Side-chain swaps in a minibinder for a PepSY-like protein

The target is a putative beta-lactamase-inhibitor-like PepSY-like domain-containing protein from Muribaculaceae: MKLSYSIPAFLFTMAAIAVAMPSCDSNEHNDPYTPSRVDAAFNDALKEQFPDAQNVKWERNSEYRVAEFNKNGVGYDVWFDKTTAWAMTEMDYGKDIFLVPDNAVTAAFPKGEYGTWTIDDITHYKQKASEFYVFEVEKAGSADMDVFYTTDGTMIKAIPSDTAPDILPTTSIL

The starting binder has 65 residues: SMTREDFKKLREALLKEVREMFAEEEEEEGTEEVEKEMEEALDIVLNGVQRGYVENVLRQAAEEQ

The predicted pose of the binder on its target:
Amino acid sequence: MKLSYSIPAFLFTMAAIAVAMPSCDSNEHNDPYTPSRVDAAFNDALKEQFPDAQNVKWERNSEYRVAEFNKNGVGYDVWFDKTTAWAMTEMDYGKDIFLVPDNAVTAAFPKGEYGTWTIDDITHYKQKASEFYVFEVEKAGSADMDVFYTTDGTMIKAIPSDTAPDILPTTSIL
Amino acid sequence: SMTREDFKKLREALLKEVREMFAEEEEEEGTEEVEKEMEEALDIVLNGVQRGYVENVLRQAAEEQ
């Protein structure tokens, strides 16, 4: 038994045991698109930004091609338009705020209105003209919420998760 | 009191311990049931550490008032 931690107070001993993985995005996408049909140009474009990406799966979403892979516990979706130009990167941290880099958002979220809610998912979006985080959070007796932060740690809105839009490279969250 | 880095290290240690507890069982049975049970256990640990972190941040903020 490996329970000899005499860690100071606040150690939530065992009410808490958590996750492994995943990622998660998506495992049920295999049907709509045949992943083996990716032009070499898209692979070249991906490797320019992510030369060490492994086990990449390519999907089609409308006119976009999306590269999906995992790296260090983070799920990546990298979107390219039909000219192979980069359009958006999504980084999915799952439930694990400690995978998110230490920045203004991770400093602000715990102090904010939703800091005590249970985190269901954290996604970081980088678009051509915008960069933001979305926390999906829940609390018993309340609707699940999507909470949006700009990179300076400002919460700009919180909306019920079931009303939140899909976020595409051209989606504005304002 | 503890910093975010201290909670991150605590998280790493606890998640590692949970994985080690299930590793021997998985080698013997190797089933999806064991992996699902482990994932649930990992989820509970992460949620607990994160709640502790948030409570610590809020307590420090109140003390600075």

The site runs from target Lys95 to Ile119, across helices, loops and a stretch of strand, and the binder meets it with two helices. All structures and changes in binding here are computed, and none is measured. Each design is built from and compared with the template, the best design so far.

What does E17M + G48V + V49S do?

Prediction: A large loss, with no reliable binding pose. In helix 2, Val49 rests against target Phe98, while Glu17 and Gly48 have no lasting target contact. Polar serine may be a poor neighbour for that ring, but any of the three swaps could be responsible.

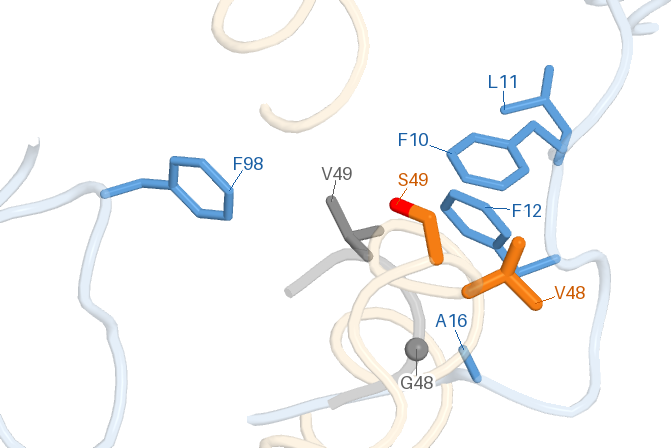
V49S and G48V laid onto the template's pose near target Phe98 and Phe12, with old side chains gray, new ones orange and target residues blue. Here and below, any dashes link polar atoms that lie close in one sampled model; the discussion ignores those that don't recur across predictions.

What about N47Q, in helix 2?

Prediction: The modelled interface improves, and this becomes the template. Glutamine extends the amide by one carbon, yet like asparagine it only grazes target Thr118. The pose shifts, but the contacts do not explain the gain.

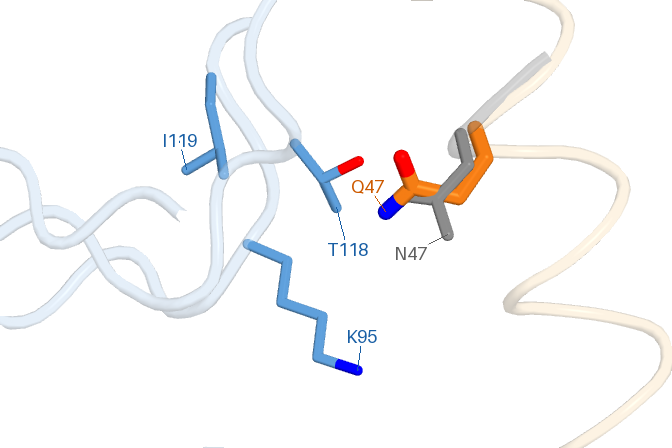
N47Q with target Lys95, Thr118 and Ile119.

How does F7D fare, in helix 1?

Prediction: It is expected to hurt. Asp7 still touches target Phe98, as Phe7 does, and in the shifted pose binder Tyr53 picks up target Ile97. A small, charged carboxylate is probably a poorer partner for Phe98 than another ring.

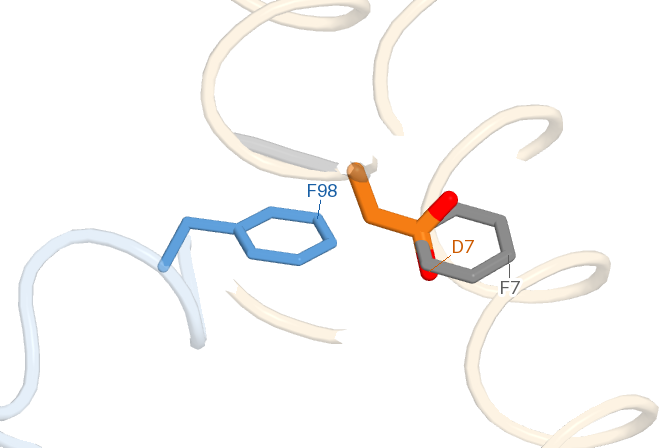
F7D beside target Phe98, with the old binder laid onto the new pose.

And F7Y at the same position?

Prediction: Essentially no change, so the template stays. Tyrosine keeps both the ring and the contact with target Phe98. Together with the aspartate result, this suggests that the ring is useful and an added hydroxyl makes little difference.

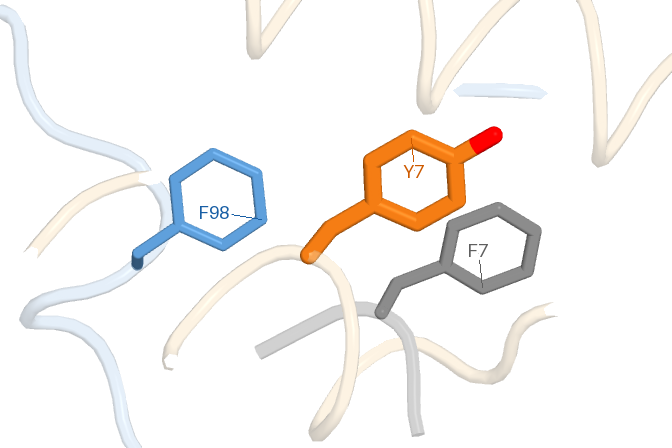
F7Y beside target Phe98.

What happens with R4P + R11Y + Q50R?

Prediction: The design is predicted to bind far worse and finds no dependable pose. In the template, Arg4 hydrogen-bonds to the backbone of target Ile97 and Val100, Arg11 forms a salt bridge with target Asp96, and Gln50 bonds to the backbone of target Lys95 and Ile97. All three polar contributors are replaced together, so their shares of the loss are unknown.

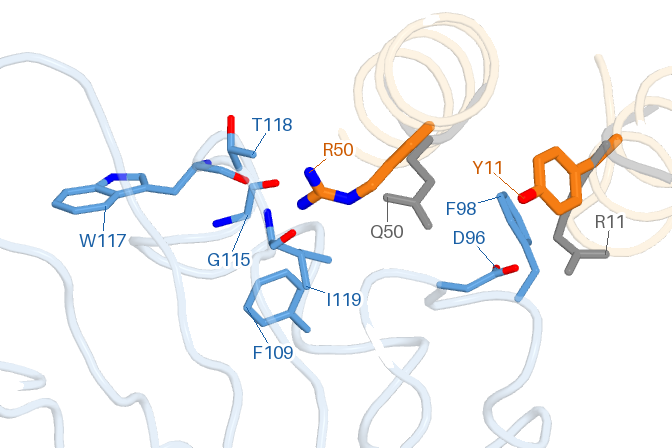
Q50R and R11Y laid onto the template's pose, with target residues including Asp96, Phe98 and Phe109.

What comes of R4Q + L46R + L58P?

Prediction: It underperforms badly in silico, with no trustworthy pose. Glutamine shortens the reach of position 4. Leu46 lies against target Lys95 and Asp96, where arginine would bring a positive charge near the lysine. Leu58 only brushes the target, but proline may disrupt helix 2. Each could contribute.

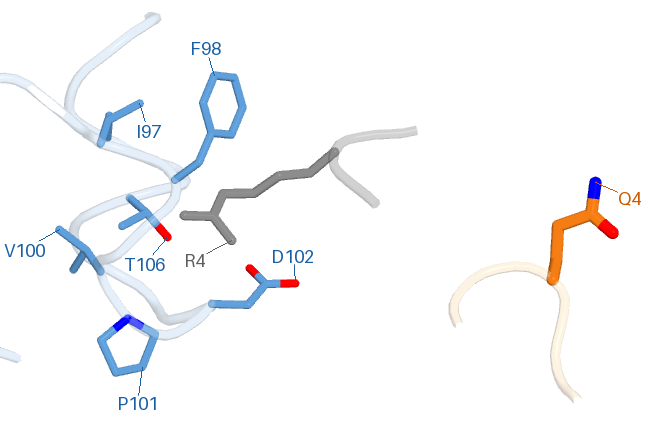
R4Q laid onto the template's pose, with target residues including Ile97, Val100 and Asp102.

What does R4F do alone?

Prediction: A predicted gain, making this the template. Phe4 gives up arginine's backbone hydrogen bonds, keeps its contacts with target Asp102 and Thr106, and nestles against target Ile97 and Phe98. As the pose shifts, binder Lys8 gains a hydrogen bond to the Phe98 backbone. A broad ring apparently fills this partly nonpolar spot well enough to repay the lost bonds.

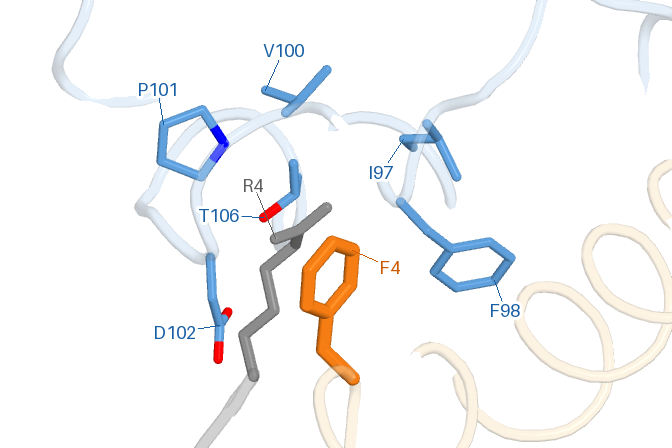
R4F with target residues including Ile97, Phe98, Asp102 and Thr106.

How does F4M compare?

Prediction: The modelled interface deteriorates sharply. Met4 holds on to target Phe98 but loses Ile97, Asp102 and Thr106. The hydrogen bonds from binder Lys8 and Tyr53 to the backbone of target Phe98 and Thr106 also go. Being hydrophobic seems insufficient, and the ring's shape may help seat both helices.

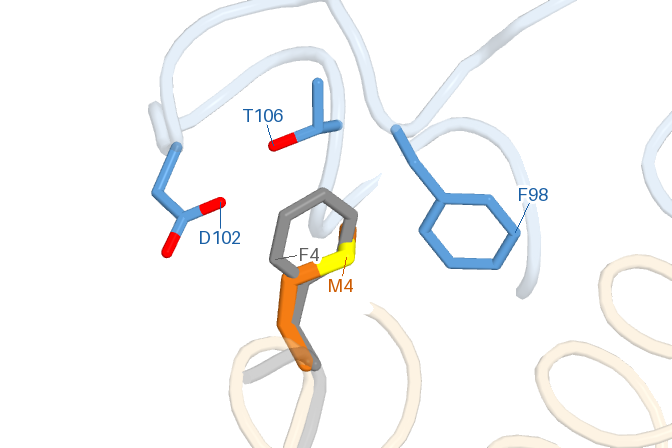
F4M with target Phe98, Asp102 and Thr106, the old binder laid onto the new pose.

And F4E?

Prediction: It is expected to hurt greatly, and no reliable pose emerges. Glutamate removes the ring from target Ile97 and Phe98 and would put a negative charge near target Asp102. Lost packing and repulsion are both plausible causes.

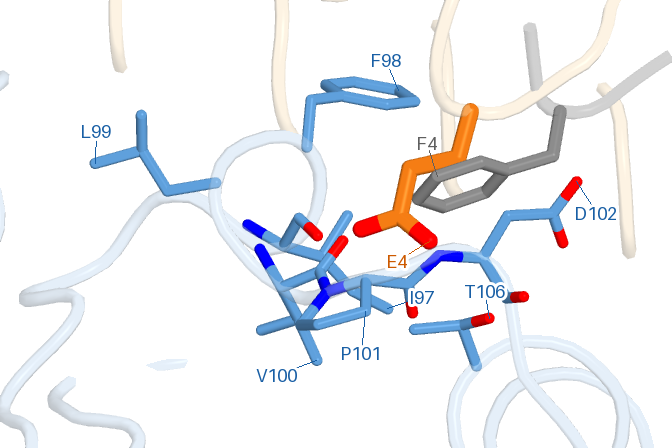
F4E laid onto the template's pose, with target residues including Ile97, Phe98 and Asp102.

What is the effect of F4R + E39Q + L46I?

Prediction: A predicted loss. Arg4 recovers its backbone bonds and forms a salt bridge with target Asp102, but the backbone bonds made by binder Lys8 and Tyr53 disappear. Of leucine's target neighbours Lys95, Asp96 and Phe98, Ile46 keeps only Asp96, and position 39 loses a faint touch on target Pro22. The result fits the earlier preference for Phe4, though the other swaps may add to it.

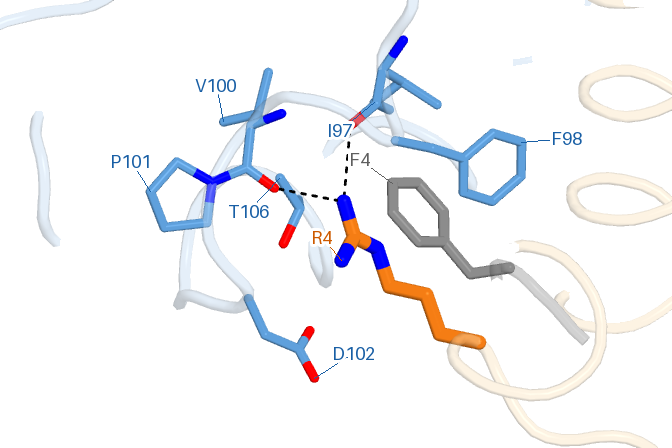
F4R with target residues including Ile97, Val100 and Asp102.

What about K8E + V49M + V57M?

Prediction: This design is predicted to bind much worse, without a credible pose. K8E reverses the charge of a residue that lies on target Phe98 and bonds to its backbone. The methionines lengthen compact side chains facing target Phe98 (position 49) and Pro110 and Lys111 (position 57). A lost bond or crowding could be the cause.

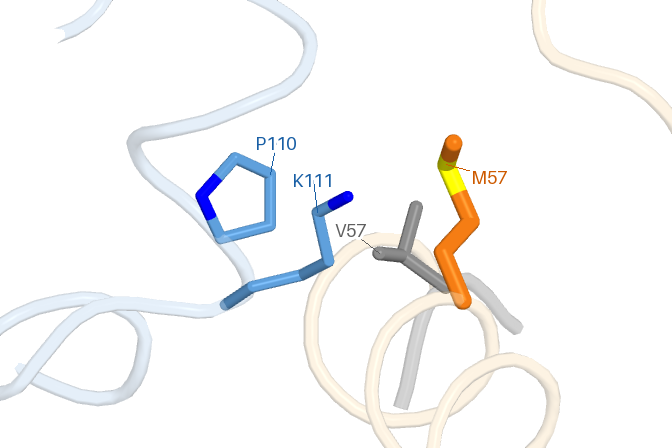
V57M laid onto the template's pose beside target Pro110 and Lys111.

What does D43P do, in helix 2?

Prediction: It underperforms in silico. Asp43 forms a salt bridge with target Lys95, whereas Pro43 makes no lasting target contact. The missing charge pair probably matters, and proline may also strain the helix.

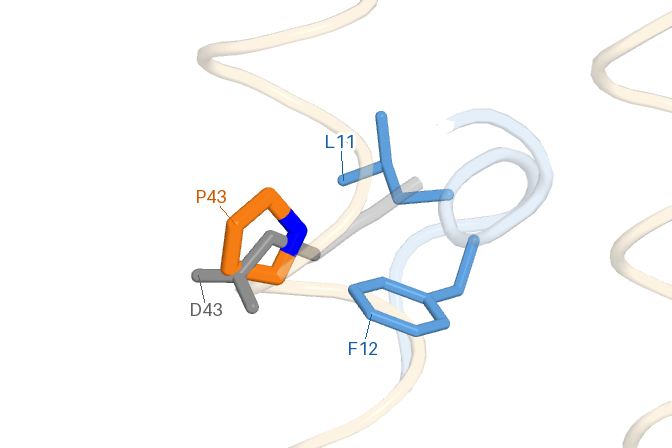
D43P near target Leu11 and Phe12, with the old binder laid onto the new pose.

How does V57F fare?

Prediction: A large loss, with no dependable pose. Val57 sits against target Pro110 and Lys111, and a phenyl ring may be too bulky there. The earlier design carrying Met57 is consistent with this, although it had other swaps too.

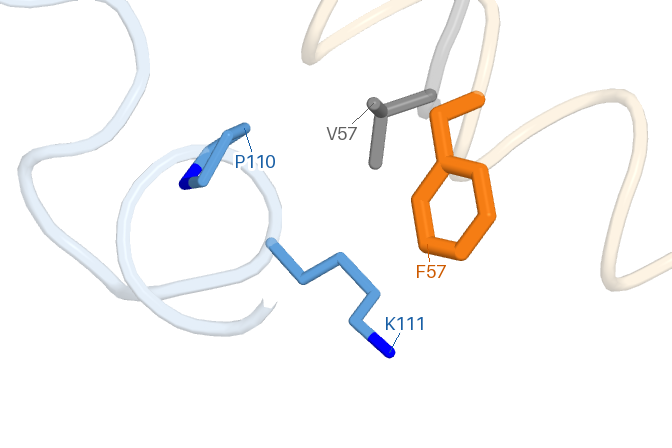
V57F laid onto the template's pose beside target Pro110 and Lys111.

What happens with R11A + Q50Y + A61D?

Prediction: It outperforms the template in silico and replaces it. Ala11 surrenders the salt bridge with target Asp96 but still touches Phe98. Tyr50 trades glutamine's backbone bonds for one to target Gly115, and lies against that residue, Ile97, Phe109 and Ile119. Asp61 forms a salt bridge with target Lys111, which alanine did not engage, and binder Leu58 settles against that lysine too. The added nonpolar packing and charge pair could both help, but no swap can be credited alone.

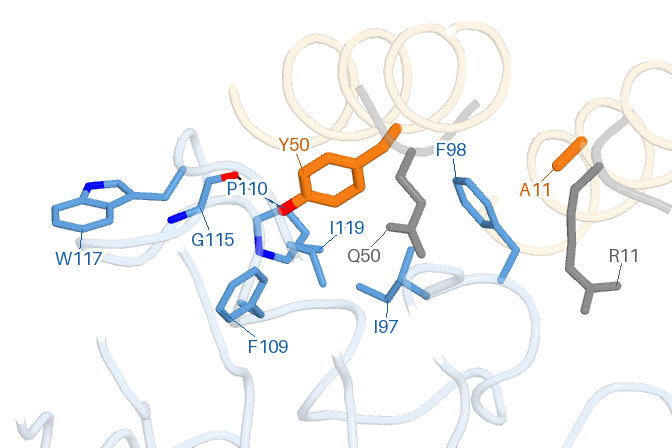
Q50Y and R11A with target residues including Ile97, Phe98, Phe109, Gly115 and Ile119.

What comes of E5Q + I44V + N56A?

Prediction: No clear change, and the swaps are not kept. None of the original residues has a steady target contact, and of the new ones only Gln5 grazes target Asp102. They probably lie too far from the site to matter.

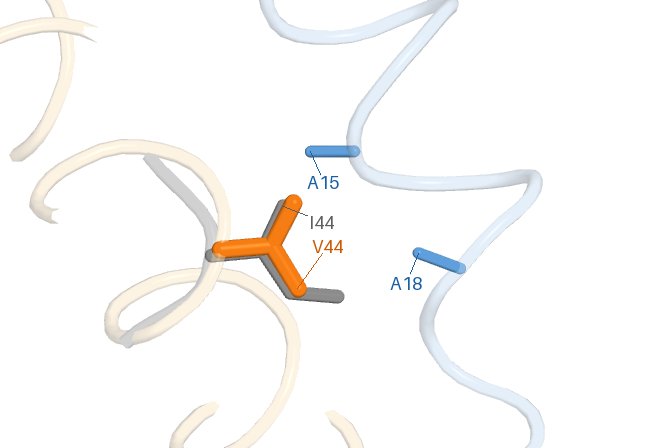
I44V near target Ala15 and Ala18, with the old binder laid onto the new pose.

What does F7Y do on the present template?

Prediction: Binding is expected to stay about the same, so Phe7 remains. Either ring rests on target Phe98, and again the hydroxyl brings no evident benefit.

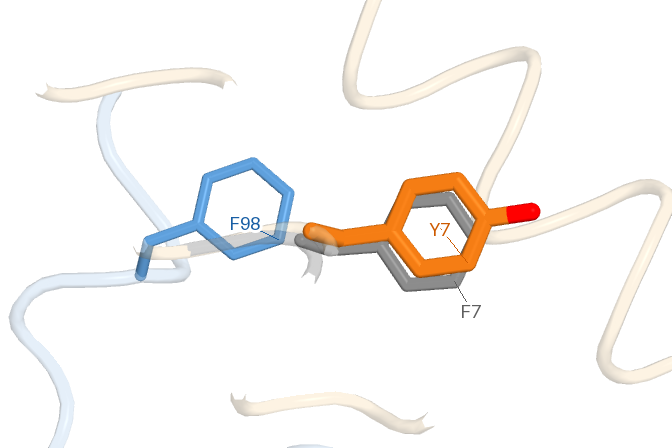
F7Y next to target Phe98.

And E29P, in helix 1?

Prediction: The modelled interface holds level, and the template is unchanged. Neither side chain has a lasting target contact, though binder Asp43 leans onto target Lys95 as the pose shifts. Proline may be tolerated here because it is away from the interface.

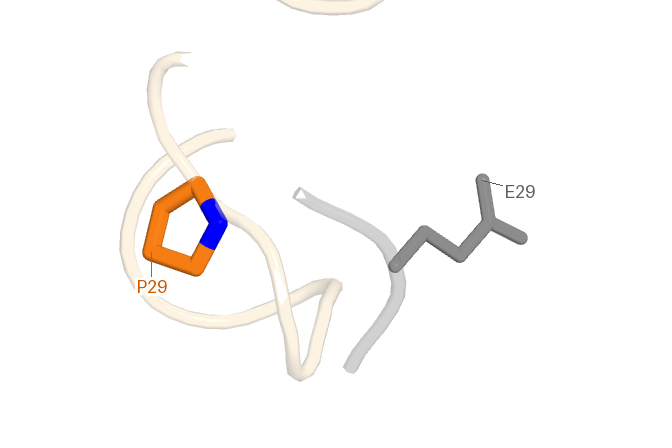
E29P with the old binder laid onto the new pose and no target residue near enough to draw.

The best design overall carries R4F + R11A + N47Q + Q50Y + A61D and is predicted to bind far better than the start, with a confidently modelled interface: SMTFEDFKKLAEALLKEVREMFAEEEEEEGTEEVEKEMEEALDIVLQGVYRGYVENVLRQDAEEQ

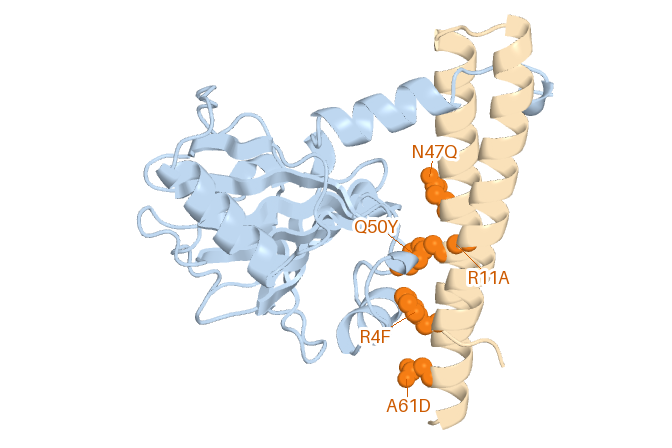
The final complex, with the target pale blue, the binder pale orange and side chains that differ from the start as orange spheres.

What does this target want from a binder?

The predictions favor surrounding target Phe98, here with binder positions 4, 7, 8, 11, 46, 49 and 53. Phenylalanine does best among the side chains tried at position 4, and either phenylalanine or tyrosine suits position 7. Lys8 and Tyr53 add hydrogen bonds to the target backbone, while Leu46 and Val49 supply nonpolar packing. Along helix 2, the favored design has compact Val54 and Val57 on target Pro110, Asp43 paired with target Lys95, and Gln47, whose benefit is unexplained. Tyr50 against target Ile97, Phe109 and Ile119, Asp61 opposite target Lys111, and Ala11 are supported only as a set.

The predictions argue against acidic side chains at positions 4 and 7, methionine at 4, a bulky ring at 57 and proline at 43.